A patch of mostly helical protein surface poses a mixed chemical problem: a binder must cover exposed nonpolar side chains while accommodating the charged and polar groups among them. The site considered here, on a bacterial acylphosphatase, sets methionine, leucine, alanine and tryptophan beside lysine, glutamine and arginine. The binder is a nanobody, with three variable loops (CDR1, CDR2 and CDR3) on a supporting framework.

Target sequence: MTHRQIQTHVLVTGRVQGVSYRAATRKMALQLNLRGWVRNLPDGRVEAVFAGVEPSVHAMVAWCQRGPLHAAVSDVATARQPIEAFSGFDIRPTPPAPQDPPDAATE

Starting nanobody: EVQLVESGGGLVQPGGSLTLSCAASGFTFDDALMAWYRQAPGKKRELVAYIFDDGITGYMKSVKGRFTISRDNAKNSVYLQMNSLRAEDTAVYYCAAISWDTAERYWGQGTLVTVSS

Predicted structure:
């Protein structure tokens, strides 16, 4: 029987940067045999994509609700995505912040 | 030293029931994600069920409604009640613990469940 694979996009809000959230996320995802990535966003959230068998993705999302010891998670938003191929589970760079002054923004 | 000791495996007829137990020591049980995995001959080890320290659970689709995971933190033990067993449930069942903070995973040695006439 082929196990159902799913992919879930996750946005974590709260005191979630500077608390080892990304490192802890990668370690837990690898233990659950998940692929995908995690990164900090310029707005202070943590963003992740988890791909793997459905019960493992569900366990990972449940873990995200609490996070590592010093995190204070206030919200975890999830969205199902089409399956992508990933070679492992990566910590990705923070993308550039949107420019606060609109006319100073580089497009 | 971390130890996970499974028990309760054996031979059972289709439609029968078994309870697996896992006694844990050598780590902070109350903070761990506990899980049961299984491995059938020639197949990859697969997650069957998990239970968090606060009682949140999840199951693979093929066992949902038939298997129940539970834990007793006072006894540092996790259980898998298996009902309505089928031949496809035949496997070595492994207890696993994943530390919440470090994500260190520990395995038991496994207990064989055979579902056959």

All structures and changes in binding come from computation, not measurement. Residues are numbered sequentially along each chain, without an antibody numbering scheme. Each trial modifies the reference, the best design so far, which is initially the starting nanobody.

## Trial 1: R105→L

In CDR3, binder R105 lies against target Q31 and hydrogen-bonds to both its backbone and its side chain. With R105→L, the predicted interaction is essentially undisturbed, and the reference stands. Leucine keeps the packing without the hydrogen bonds. Binder I98 loses contact with Q31, while binder E104 gains a salt bridge to target K27, which may compensate.

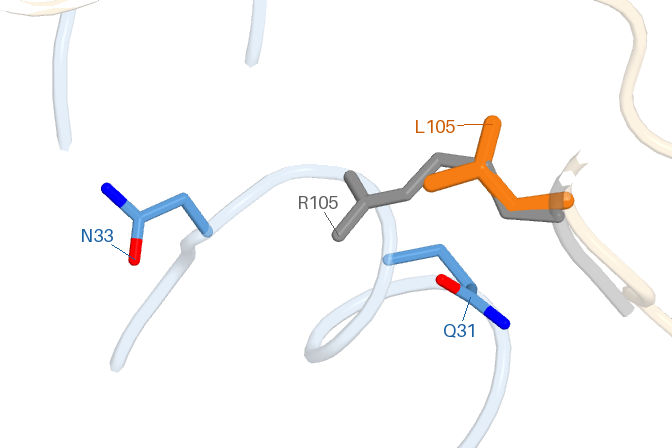
R105→L beside target Q31 and N33, with the old side chain gray, the new one orange and target residues blue. Dashes in these pictures mark polar contacts in a single prediction; a bond that most other predictions lack is treated as absent in the text.

## Trial 2: R105→Y

An aromatic ring now replaces the arginine that contacts target Q31. Set against the reference, the R105→Y variant is predicted to bind less well and is dropped. No reliable bound structure emerges, so contacts cannot explain the loss.

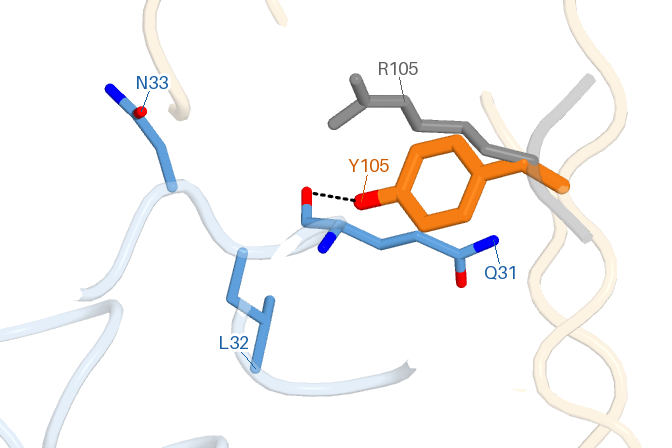
R105→Y with target Q31, L32 and N33.

## Trial 3: D53→T + R105→D

Binder D53, in CDR2, forms a salt bridge with target R66, while R105 engages target Q31. The modelled grip of the D53→T + R105→D variant is looser than before. Its placement is uncertain, and either the removal of one charge or the reversal of the other could be responsible.

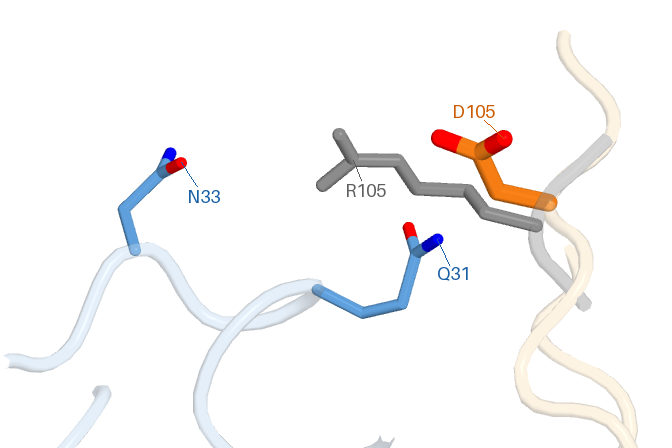
R105→D with target Q31 and N33.

## Trial 4: Y50→M + R105→Y

Binder Y50, in CDR2, rests on target A59, and R105 on target Q31. With Y50→M + R105→Y on the binder, predicted binding is down against the reference. The geometry is unresolved. Since R105→Y is unfavorable alone, the methionine's effect cannot be judged.

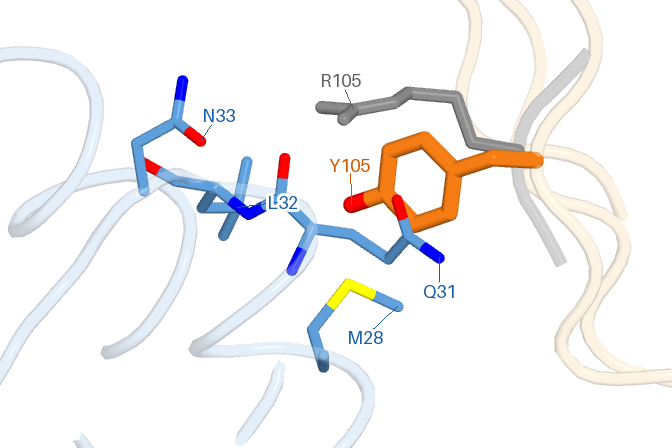
R105→Y, laid onto the earlier design's pose, with target M28, Q31, L32 and N33.

## Trial 5: T102→P + R105→S

Binder T102 grazes target K27, while R105 hydrogen-bonds to target Q31. In the prediction, the T102→P + R105→S variant looks like a worse binder than the reference. It has no dependable pose. Proline may constrain CDR3, or serine may be too short to reach Q31, but the pair does not separate these possibilities.

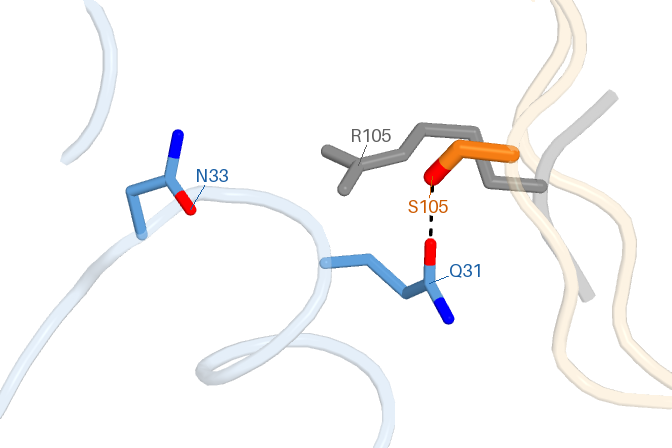
R105→S with target Q31 and N33.

## Trial 6: L33→N

Binder L33, in CDR1, makes only marginal contact with target L32. Owing to L33→N, the computed interaction is undermined. The new contacts are uncertain, although a polar amide may be poorly suited to this nonpolar neighborhood.

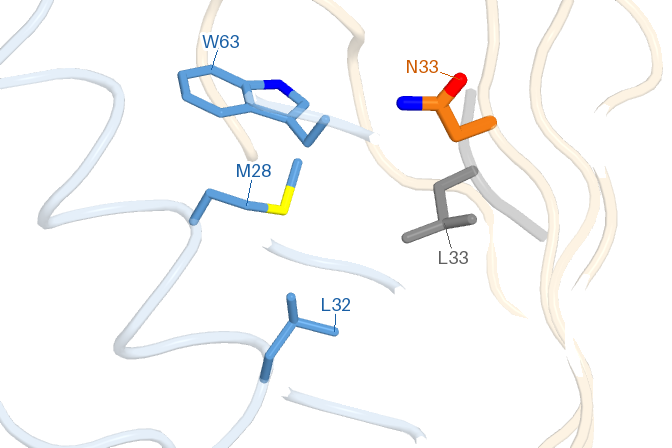
Binder L33→N with target M28, L32 and W63.

## Trial 7: D31→K + A103→G

Binder D31 has no persistent partner on the target, whereas A103 touches target K27 and hydrogen-bonds through its backbone to target Q31. Compared with the reference, the D31→K + A103→G variant has inferior predicted binding. It cannot be placed reliably. Glycine removes a methyl group and may loosen the loop, but the charge reversal could equally be the cause.

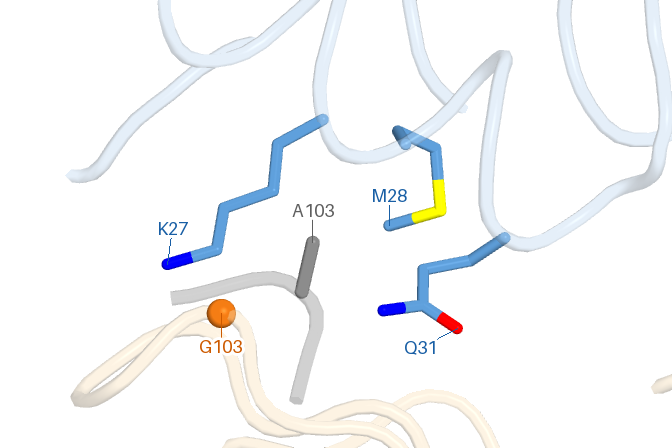
A103→G with target K27, M28 and Q31.

## Trial 8: W100→L

In CDR3, binder W100 lies against target W63 and R66. Its backbone hydrogen-bonds to W63, and its side chain to the backbone of target G67. The W100→L variant's predicted grip is far tighter than before, and it becomes the reference.

Leucine retains the backbone bond and the R66 contact, giving up the G67 bond and the packing against W63. These losses do not explain the gain. One possibility is that a compact nonpolar side chain lets the loop settle more comfortably than a bulky indole does.

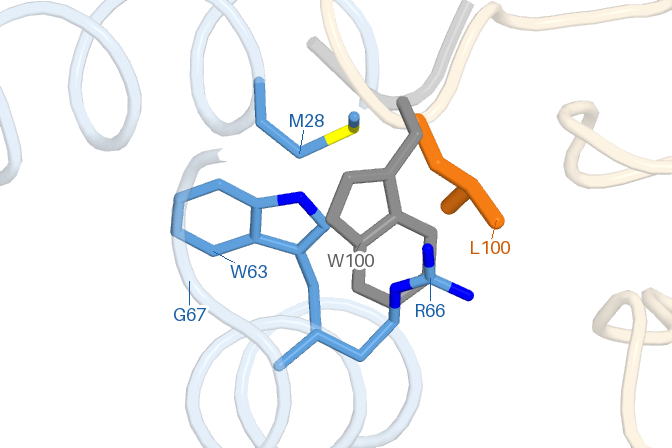
W100→L with target M28, W63, R66 and G67.

## Trial 9: R105→K

This substitution keeps the positive charge of binder R105, which bonds to the backbone and side chain of target Q31. R105→K takes computed binding up relative to the reference, and it is carried forward with L100. Lysine preserves the packing and the bond to the Q31 backbone. The bond to the glutamine side chain thus appears dispensable, and the smaller charged group may fit more easily.

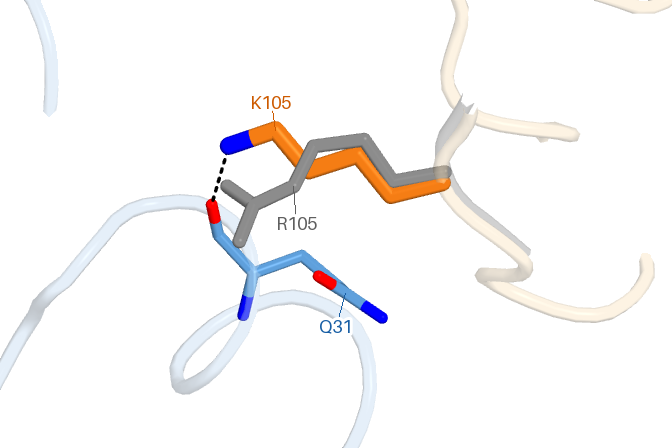
R105→K with target Q31.

## Trial 10: F52→Y

Binder F52, in CDR2, covers target A59, A62 and W63. The F52→Y variant is modelled as a far worse binder than the reference. Tyrosine hydrogen-bonds to the backbones of A59 and W63, and its packing shifts from A59 to target R66. Meanwhile, binder L100 loses its backbone bond to W63, and binder A103 its contact with target M28. Accommodating the hydroxyl probably disturbs the wider interface by more than the new bonds repay.

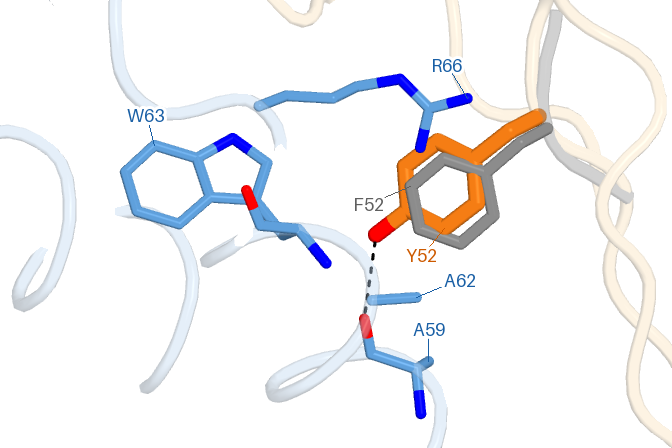
F52→Y with target A59, A62, W63 and R66.

## Trial 11: L100→M

Binder L100 hydrogen-bonds through its backbone to target W63. L100→M weakens the predicted interaction, so leucine stays. Methionine keeps that bond and lies against target W63 and R66, but binder E46 loses contact with target H3. The longer, more flexible chain may cost more to hold in place.

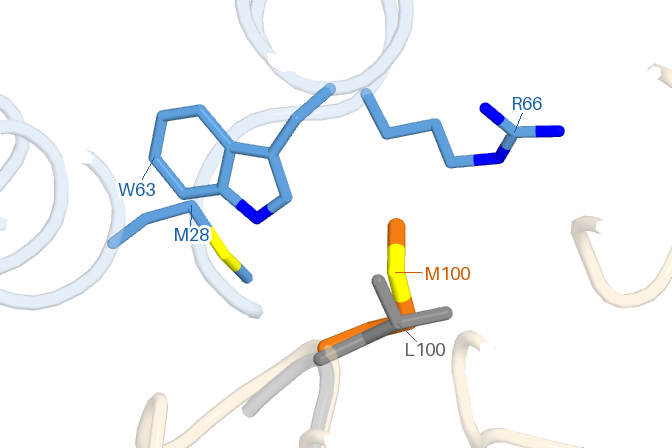
L100→M with target M28, W63 and R66.

## Trial 12: F52→R

A charged side chain replaces the binder ring covering target A59, A62 and W63. Against the reference, the F52→R variant's computed binding is far inferior. No trustworthy pose is available, but together with the tyrosine result, this suggests that the patch disfavors polar groups. Nearby target R66 may also repel arginine.

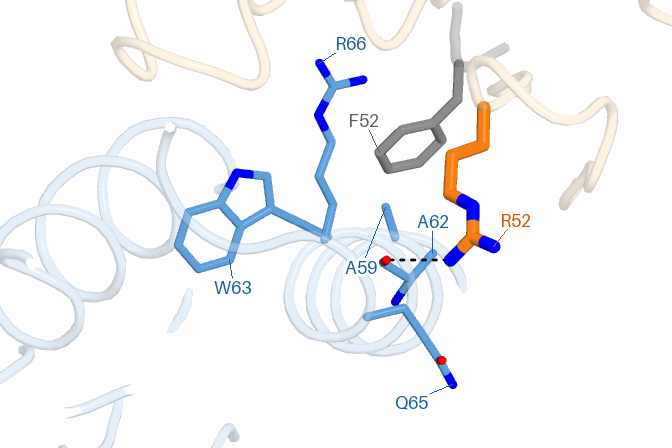
F52→R with target A59, A62, W63, Q65 and R66.

## Trial 13: L100→E

Glutamate replaces binder L100, whose backbone bonds to target W63. The L100→E variant's expected grip is far looser than before. The backbone bond survives, and glutamate both lies against target R66 and forms a salt bridge with it. Stripping water from a carboxylate near target M28 and W63 plausibly costs more than the ion pair returns.

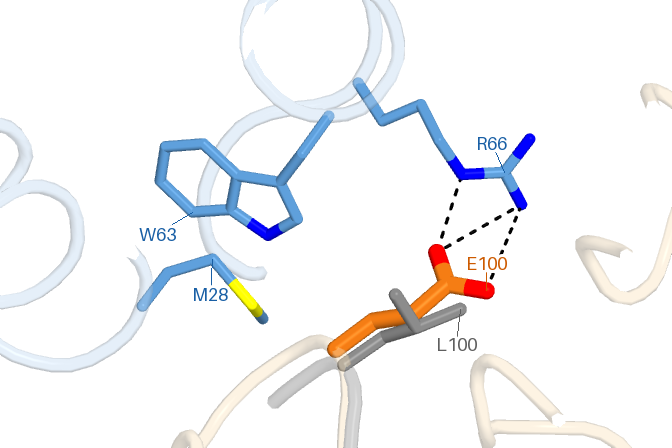
L100→E with target M28, W63 and R66.

## Trial 14: A103→Q

Binder A103 sits against target K27 and M28, with its backbone bonded to target Q31. With A103→Q, predicted binding is about level with the reference, which keeps alanine. Glutamine preserves these contacts and reaches target A24, while K27 gains a hydrogen bond with the backbone of binder T102 and a salt bridge with binder E104. There seems to be room for a longer side chain, though the added contacts bring no clear benefit.

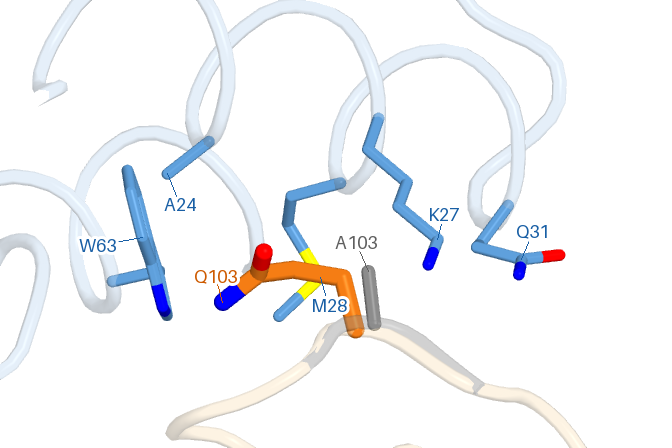
A103→Q with target A24, K27, M28, Q31 and W63.

## Trial 15: D30→N + S99→G

Binder D30, in CDR1, has no lasting target contact, and S99, in CDR3, only brushes target M28. Through D30→N + S99→G, the modelled interaction is reinforced, and both substitutions enter the reference. Neither position gains a contact, and binder D53 loses its salt bridge to target R66, so the contacts leave the improvement unexplained. Altered charge or loop conformation may contribute, but neither substitution can be credited alone.

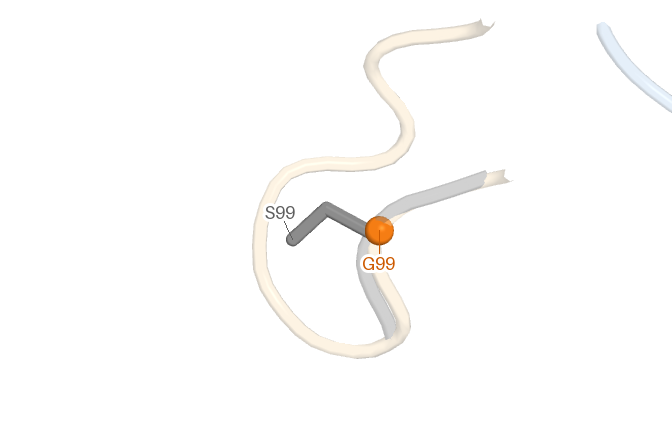
S99→G, with no target residue close enough to be drawn.

## Trial 16: K105→Y

Binder K105 lies along target Q31 and hydrogen-bonds to its backbone. Set against the reference, the K105→Y variant has far inferior predicted binding. Tyrosine keeps the packing but loses the bond and the charge. Leucine also lacks both and is tolerated in the starting design, so the ring's bulk or rigidity probably matters too.

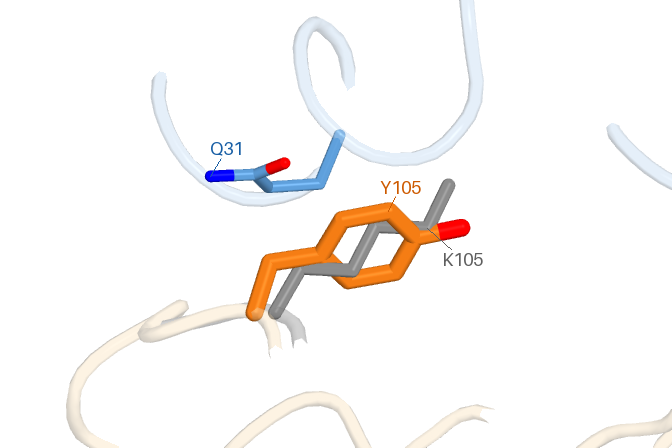
K105→Y with target Q31.

## Trial 17: T102→E

Binder T102 makes a glancing contact with target K27. The T102→E variant's computed grip is much looser than before. With no credible bound geometry, the cause remains open. Placing an acid near a lysine evidently does not guarantee a useful salt bridge.

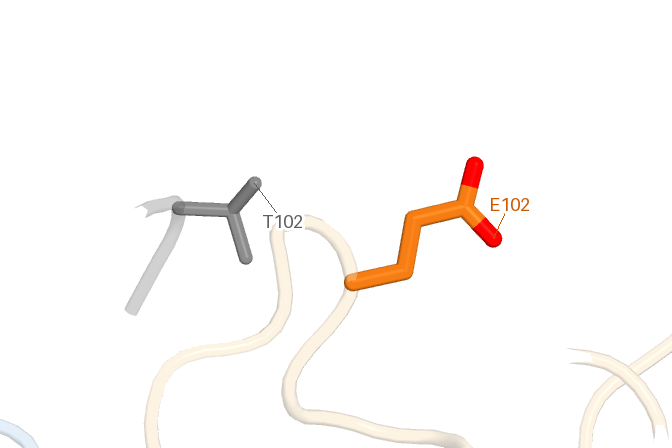
T102→E, laid onto the earlier design's pose, with no target residue near enough to be drawn.

## Trial 18: Y50→W + A103→T

Binder Y50 contacts target A59, while A103 touches target K27 and M28 and bonds to target Q31. Y50→W + A103→T sends predicted binding sharply down from the reference. Tryptophan reaches target H58 as well as A59, but binder F52 loses its A59 contact. Threonine only skims K27 and Q31, without the backbone bond. Crowding by the indole or by threonine's branch close to the backbone could account for the loss.

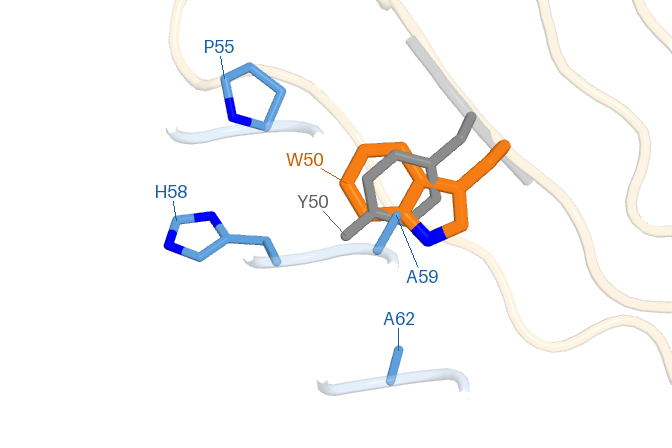
Y50→W with target P55, H58, A59 and A62.

## Trial 19: K105→F

Phenylalanine replaces the binder lysine that rests on target Q31 and bonds to its backbone. In the model, the K105→F variant looks like a far worse binder than the reference. Only the packing remains. The agreement with tyrosine suggests that the difficulty lies in exchanging lysine for a ring, with or without a hydroxyl.

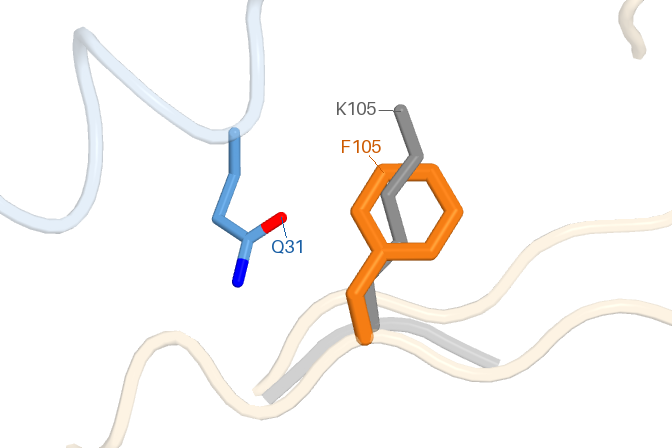
K105→F with target Q31.

## What the target asks of a binder

The highest-ranked design carries D30→N + S99→G + W100→L + R105→K. It is predicted to bind far better than the starting nanobody, and its interface is modelled with confidence.

Final nanobody: EVQLVESGGGLVQPGGSLTLSCAASGFTFNDALMAWYRQAPGKKRELVAYIFDDGITGYMKSVKGRFTISRDNAKNSVYLQMNSLRAEDTAVYYCAAIGLDTAEKYWGQGTLVTVSS

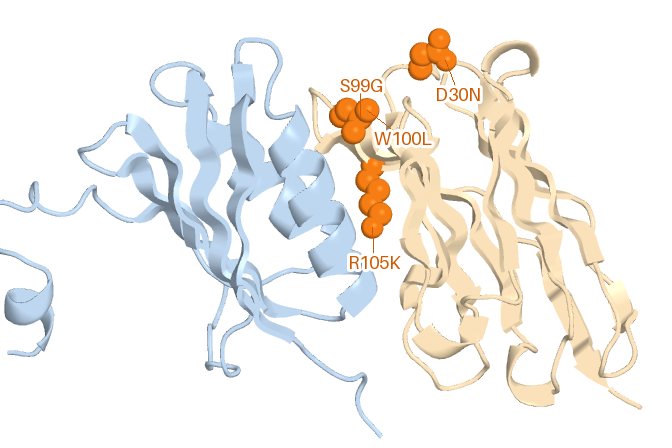
The final complex, with the target pale blue, the binder pale orange and side chains that differ from the start as orange spheres.

The predictions favor nonpolar side chains of suitable size around target W63. At binder position 52, phenylalanine covers target A59, A62 and W63 and is strongly preferred to tyrosine or arginine. At position 100, leucine contacts target R66, bonds through its backbone to W63, and outranks methionine, tryptophan and glutamate.

Around target Q31, they favor lysine at binder position 105, where a flexible hydrogen-bond donor can reach the target backbone. Position 103 accepts alanine or glutamine, both of which preserve its backbone bond to Q31. Binder N30 and G99 are supported only as a pair.

The remaining contacts pair binder E46 with target H3, L47 with target P55 and S56, Y50 with target A59, and I98 with target M28 and Q31, while D101 forms a salt bridge with target R66. None of these binder positions is varied alone, so their preferences remain open.

The predictions argue against aromatic rings at binder position 105, polar groups at 52, glutamate at 100 or 102, and asparagine at 33. On this surface, they favor a side chain that matches the local shape and polarity over one that merely adds a hydrogen bond or salt bridge.